# Interface substitutions in a minibinder against a PTS EIIB type-5 domain

The binder covered a target surface made largely of loops, several of them rich in glycine, beside a helix bearing both hydrophobic and basic side chains. The target was a PTS EIIB type-5 domain-containing protein from Bacillota, and the binder a helical miniprotein of 82 residues.

Target sequence: MDQPIVCISPGPRGWGIPLEVSISDKRRKIVCIAGGGIHPVAKRIAELSGGEAVDGFTTIVPDAETACVVVNCGGTLRLGLFPKKGLKTVNINPVSPSGPFAAFIKPGIYVSAVGLAQIQVKKEESP

Starting binder sequence: SAEMERQLAAFEQFLEQQIQFVQDSLAAAAQGQENINEQRAQRLLRGKQRLLRRFRRWLRRSRRRGWRRRLRYFQREAPNID

Backbone model:
Amino acid sequence: MDQPIVCISPGPRGWGIPLEVSISDKRRKIVCIAGGGIHPVAKRIAELSGGEAVDGFTTIVPDAETACVVVNCGGTLRLGLFPKKGLKTVNINPVSPSGPFAAFIKPGIYVSAVGLAQIQVKKEESP
Amino acid sequence: SAEMERQLAAFEQFLEQQIQFVQDSLAAAAQGQENINEQRAQRLLRGKQRLLRRFRRWLRRSRRRGWRRRLRYFQREAPNID
Repeated sequence: MDQPIVCISPGPRGWGIPLEVSISDKRRKIVCIAGGGIHPVAKRIAELSGGEAVDGFTTIVPDAETACVVVNCGGTLRLGLFPKKGLKTVNINPVSPSGPFAAFIKPGIYVSAVGLAQIQVKKEESP
Repeated sequence: SAEMERQLAAFEQFLEQQIQFVQDSLAAAAQGQENINEQRAQRLLRGKQRLLRRFRRWLRRSRRRGWRRRLRYFQREAPNID
């Protein structure tokens, strides 16, 4: 499948290994739960992936339609819900896995300190 | 407006879903099925329940007024309750 793959790396003092996000016919939503509406990080991921940024506070998006979740949380894991569901979780805040649900957060599902500079389209070129 | 009512219902449902998740996780932890920090989870649960109560009280009072500005206030509070 030749869909753009958006690579989301941890920022300075961030945690995690780069996440890869792509959309499909069913999974197109970039759900933003960062406060203050849809954060620029969520908009950028949607722009590069071809997905749709959605304000998760005012629109309920089924998990099956969710390509990733964007949070701005001093302890992402006050919600632990998204990593436990296997939803890739992008935190604007630099927090490492912590809080009451830290056990659900593993490398490859969560990345922190994400700003615009950390969001790139992955190019797979073969010689 | 219908759009405003939909957004308010969605936000209430969002808060209810977070409360349910924490309650389910605490129940699973009590059964030895999940490894969580139970004391912190209880504190988080109480904070979320408090926010939901404040939101419902605000809804009752604000049906005829500029709730859009007030809704943004609750949206900012939800990420910050630990």

Nothing was measured experimentally; all structures and effects on binding were computed. Each trial was made on, and compared with, the best design up to that point, called the parent sequence.

## Helix 1 and the start of helix 2

In trial 1, F21H conferred diminished predicted binding relative to the parent sequence. The phenylalanine in binder helix 1 had rested against target L81 and K84, whereas histidine lay against L81 and K85. This exchange of one lysine neighbour for another did not explain the decline.

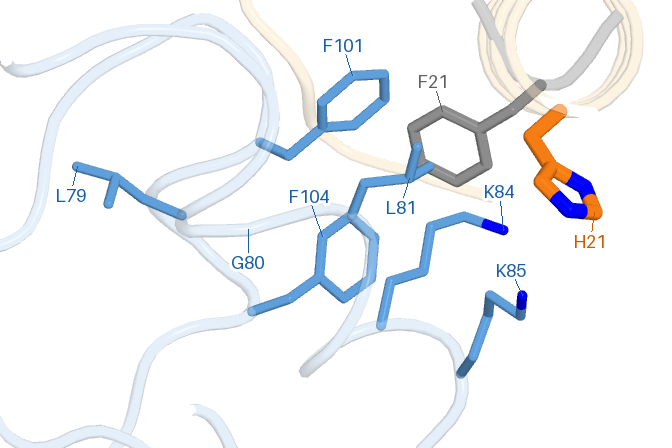
Binder F21H near target L81, K84 and K85, with the old side chain in gray, the new one in orange and target residues in blue. The close-ups each come from a single predicted structure, whose polar contacts are dashed; some don't hold up in repeat predictions, and the text doesn't count them.

With A10V+A41R in trial 2, predicted binding became far worse. Binder A10 in helix 1 had sat against target T58 and I60, while A41 in helix 2 had only grazed target P100. The variant could not be placed reliably on the target, so crowding by either larger side chain remained a conjecture.

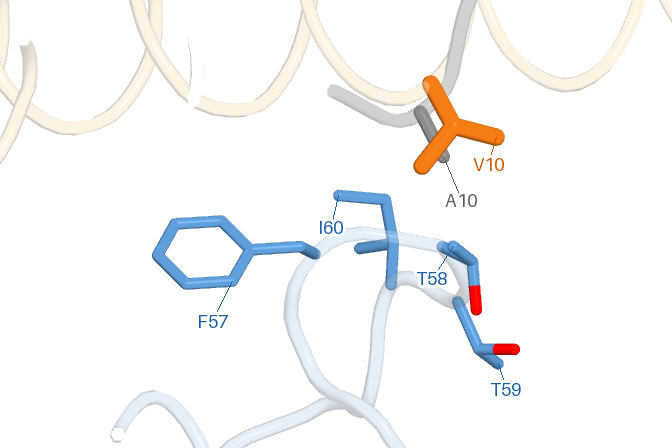
Binder A10V beside target F57, T58, T59 and I60.

## Helices 2 and 3 around target L77 and R78

The A78W variant of trial 3 was predicted to bind better and became the parent sequence. Alanine in binder helix 3 had touched only target F57, but tryptophan also reached target I33, R78, L81 and F82. Its broad ring probably covered nonpolar surface that a methyl group left exposed. Binder R40 also gained a hydrogen bond to target T76.

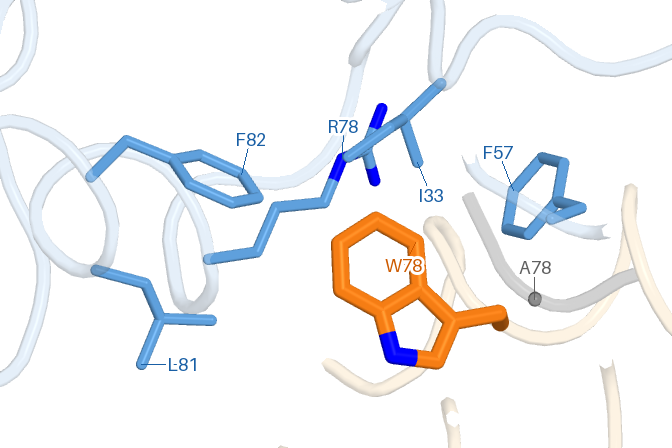
Binder A78W among target I33, F57, R78, L81 and F82.

In trial 4, the complex bearing R40Q was predicted to be tighter, and the substitution was kept. Glutamine in binder helix 2 stayed against target G99 and P100 but gave up arginine's contact with L77 and hydrogen bond to T76. Lost contacts did not account for a gain, although removing positive charge near a basic part of the target may have helped.

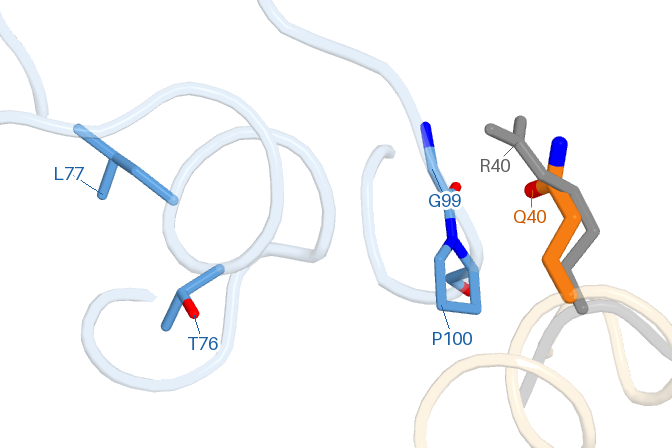
Binder R40Q with target T76, L77, G99 and P100.

Judged against the parent sequence, P79L conferred improved predicted binding in trial 5 and was carried forward. Proline near the end of binder helix 3 had contacted target C73. Leucine instead met target A34 and F57 and formed a backbone hydrogen bond to target R78. A less constrained backbone and a longer nonpolar side chain plausibly outweighed two lost contacts, binder W78 with target F82 and binder D82 with target G75.

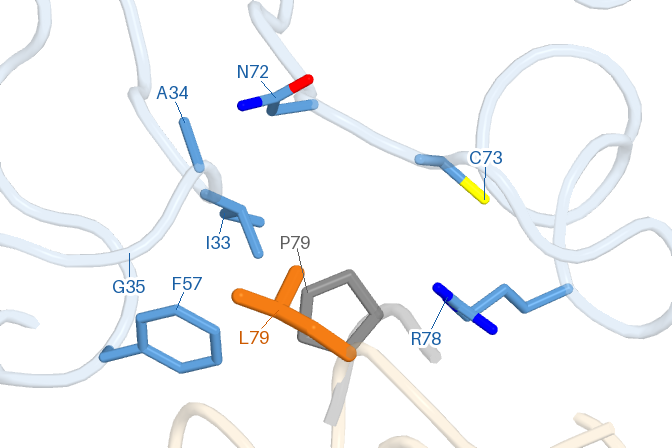
Binder P79L near target A34, F57, C73 and R78.

## Helix 1 and the following loop at target K84 and F101

For F21A in trial 6, predicted binding stayed about where it was, and the parent sequence was retained. Phenylalanine had contacted target L81, K84 and K85, whereas alanine scarcely reached L81. Binder S25 also lost its hydrogen bond to target K84. Despite its contacts, the ring appeared to contribute little overall.

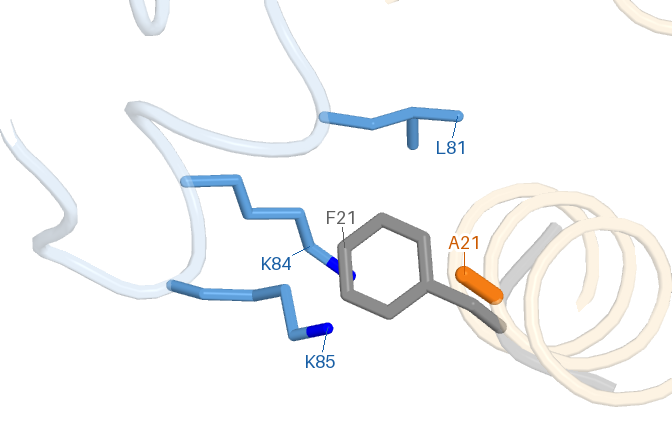
Binder F21A facing target L81, K84 and K85.

The V22Y variant of trial 7 was expected to bind about the same and was not kept. Both side chains reached from binder helix 1 to target F101. New contacts, from binder F21 to target F101 and from binder A41 and L44 to target P100, brought no evident benefit.

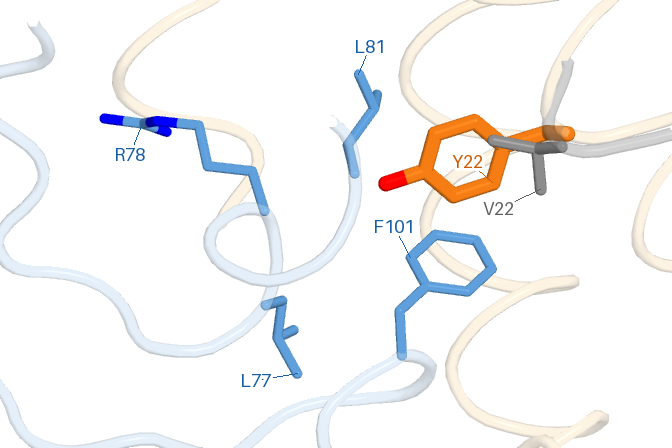
Binder V22Y near target L77, L81 and F101.

In trial 8, the complex bearing E34W was modelled as looser than that of the parent sequence. This binder loop glutamate had formed a salt bridge with target K84, while tryptophan lay against target K84 and F104. The added nonpolar contact apparently did not repay the loss of the charge pair.

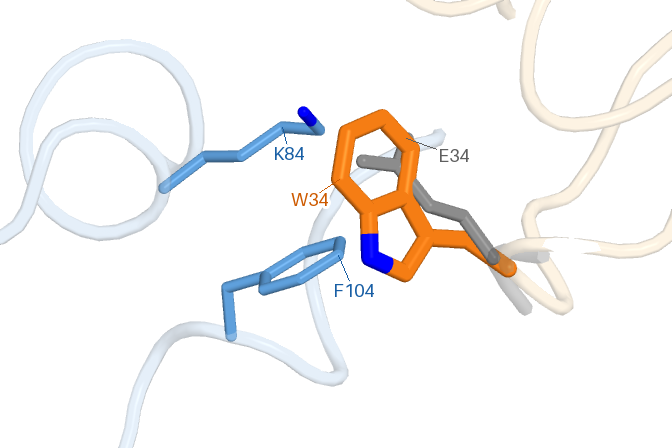
Binder E34W beside target K84 and F104.

Relative to the parent sequence, S25F+N80Q conferred diminished predicted binding in trial 9. In binder helix 1, phenylalanine contacted target K84, F101 and F104 but could not supply serine's hydrogen bond to K84. In binder helix 3, N80 had brushed target R78, and Q80 made no lasting contact. Binder W78 also lost contact with target I33. The missing hydrogen bond may have mattered, but neither substitution was tested alone.

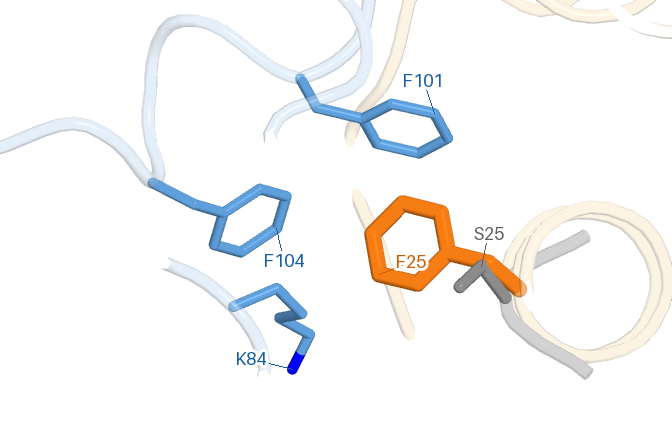
Binder S25F with target K84, F101 and F104.

## Contacts with the target loops around F57 and P100

With Q75M in trial 10, computed binding remained about the same, and the parent sequence stood. Methionine in binder helix 3 preserved glutamine's contact with target F57 and added target G35. Greater hydrophobicity seemed to offer little here.

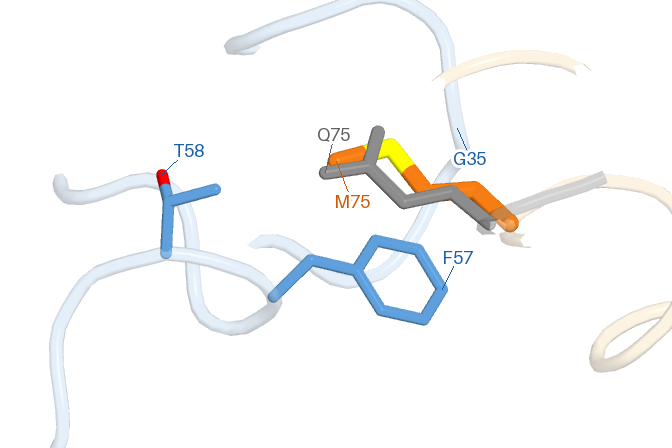
Binder Q75M near target G35, F57 and T58.

The N35P+Q75E variant of trial 11 was predicted to bind better, and both substitutions were kept. Binder N35 had only skimmed target A103 and F104; proline settled against A103 and may have stiffened the binder loop. Binder E75 stayed on target F57 and gained a hydrogen bond to the backbone of target G36, despite approaching the similarly charged target D55. Binder R72 also reached target G36, and binder D82 bonded to the backbone of target T76. Neither substitution could be credited separately.

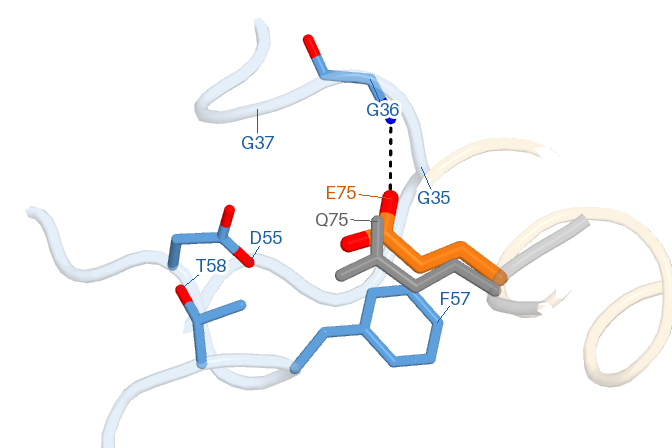
Binder Q75E near target G36, D55 and F57.

In trial 12, the complex bearing N37I+L79Y was predicted to be looser. Binder loop position 37 kept its packing and backbone hydrogen bond with target P100. Binder Y79 kept the backbone bond to target R78 but left A34 and F57 for C73 and N72, hydrogen bonding to the latter's backbone. Binder I81 lost its own backbone bond to target R78. Tyrosine may have displaced the binder's tail, although a cost from isoleucine could not be excluded.

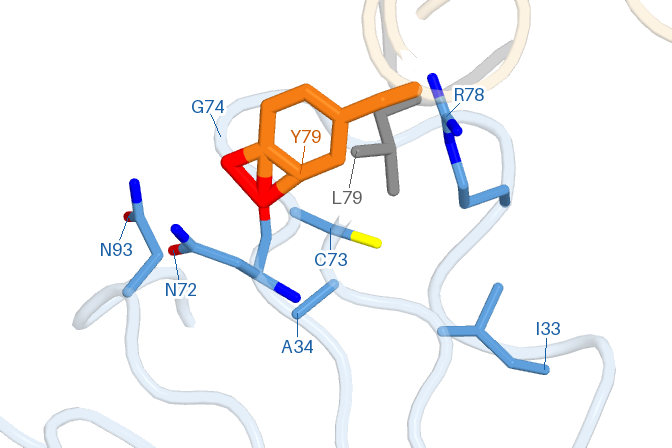
Binder L79Y among target A34, N72, C73 and R78.

Judged against the parent sequence, Q40W+R72Y conferred greatly diminished predicted binding in trial 13. Binder W40 remained on target G99 and P100 but lost L77. In binder helix 3, R72 had touched target G36 and formed a salt bridge with target D55, whereas tyrosine found no stable partner. The binder shifted on the target, and its E75 lost the bond to target G36. Bulk at position 40, the lost charge pair or both could have been responsible.

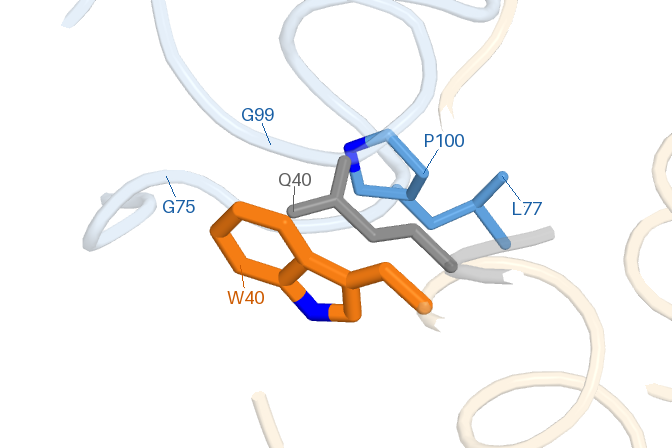
Binder Q40W with target G75, L77, G99 and P100.

## The binder tail and helices 1 and 2 along target G75 to K85

For K48I+D82Q in trial 14, predicted binding improved, and the variant became the parent sequence. In binder helix 2, K48 had made marginal contact with target L81, and isoleucine made no consistent contact. At the binder's terminus, Q82 stayed against target G75 and formed a backbone-to-backbone hydrogen bond with T76, replacing aspartate's bonds to the backbones of T76 and L77. Binder Q18 gained a hydrogen bond to target K85, while binder E75 lost its bond to target G36. Removing a lysine near the basic target helix may have helped, but its effect was not isolated.

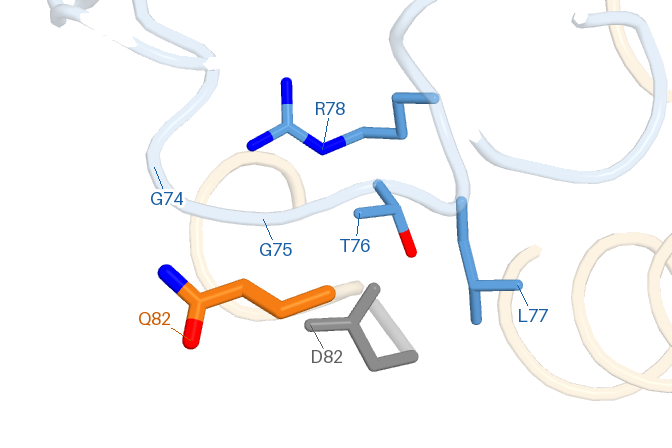
Binder D82Q beside target G75, T76 and L77.

The F21E variant of trial 15 was predicted to bind about as well as the parent sequence and was not kept. Glutamate retained contact with target K85, lost L81 and K84, and approached the acidic target D63. Binder Q18 lost its bond to target K85. Because both alanine and glutamate were tolerated, the earlier histidine result could not be put down simply to losing phenylalanine.

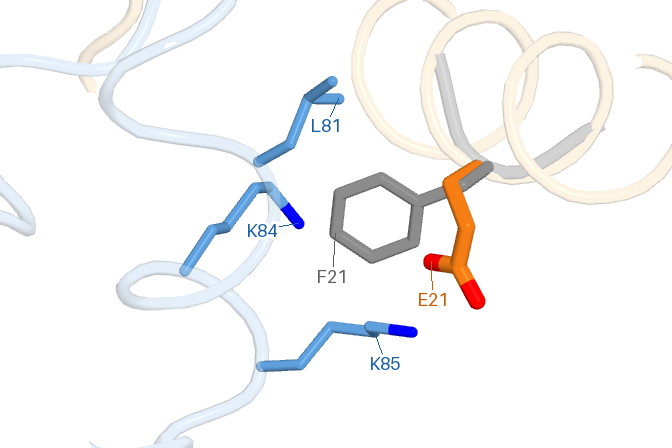
Binder F21E facing target L81, K84 and K85.

In trial 16, the complex bearing A10L+L44R was modelled as far looser. Binder L10 added target I60 to the existing contact with T58, but binder R6 and F11 lost their hydrogen bonds to the backbones of target T58 and F57. In binder helix 2, L44 had contacted target L77 and L81, whereas arginine kept only L77. Leucine may have wedged helix 1 away, and arginine may have suited the nonpolar patch poorly; the two effects were not separated.

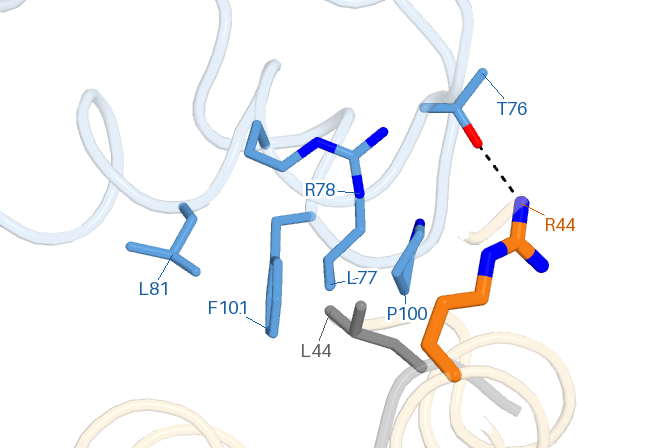
Binder L44R near target L77, R78 and L81.

## The interface as a whole

The best design came from trial 14 and carried N35P+R40Q+K48I+Q75E+A78W+P79L+D82Q. It was predicted to bind far better than the starting design, with a confidently modelled interface.

Final binder sequence: SAEMERQLAAFEQFLEQQIQFVQDSLAAAAQGQEPINEQQAQRLLRGIQRLLRRFRRWLRRSRRRGWRRRLRYFEREWLNIQ

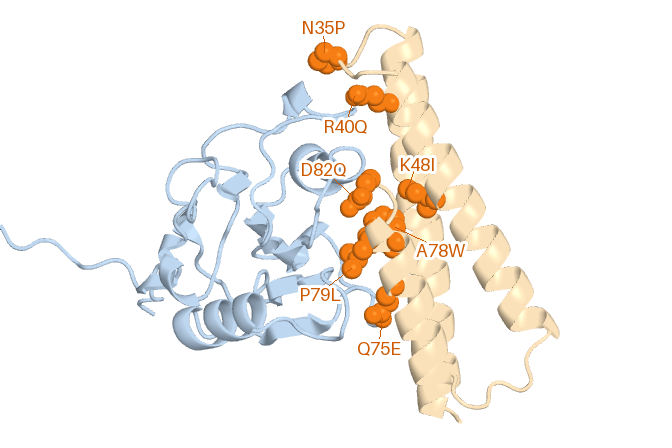
The whole final complex, with the target in pale blue, the binder in pale orange and side chains that differ from the start as orange spheres.

The predictions favored a large aromatic at binder position 78, against target F57, R78 and L81, with leucine at binder position 79. They also favored glutamine over arginine at binder position 40, beside target G99 and P100, and retention of the acidic binder E34 opposite target K84. Binder P35, E75, I48 and Q82 were supported only in pairs. Backbone hydrogen bonds from binder positions 11, 37, 78, 79, 81 and 82 completed the modelled interface, while positions 21 and 22 tolerated some variation.

The predictions disfavored histidine at binder position 21 and tryptophan at 34. Paired trials suggested, less certainly, keeping binder position 10 small, 44 hydrophobic and 72 basic, and avoiding aromatics at 25, 40 and 79. Added bulk was favored where helix 3 could cover the nonpolar surface beside target F57, but extra contacts alone were a poor guide to predicted binding.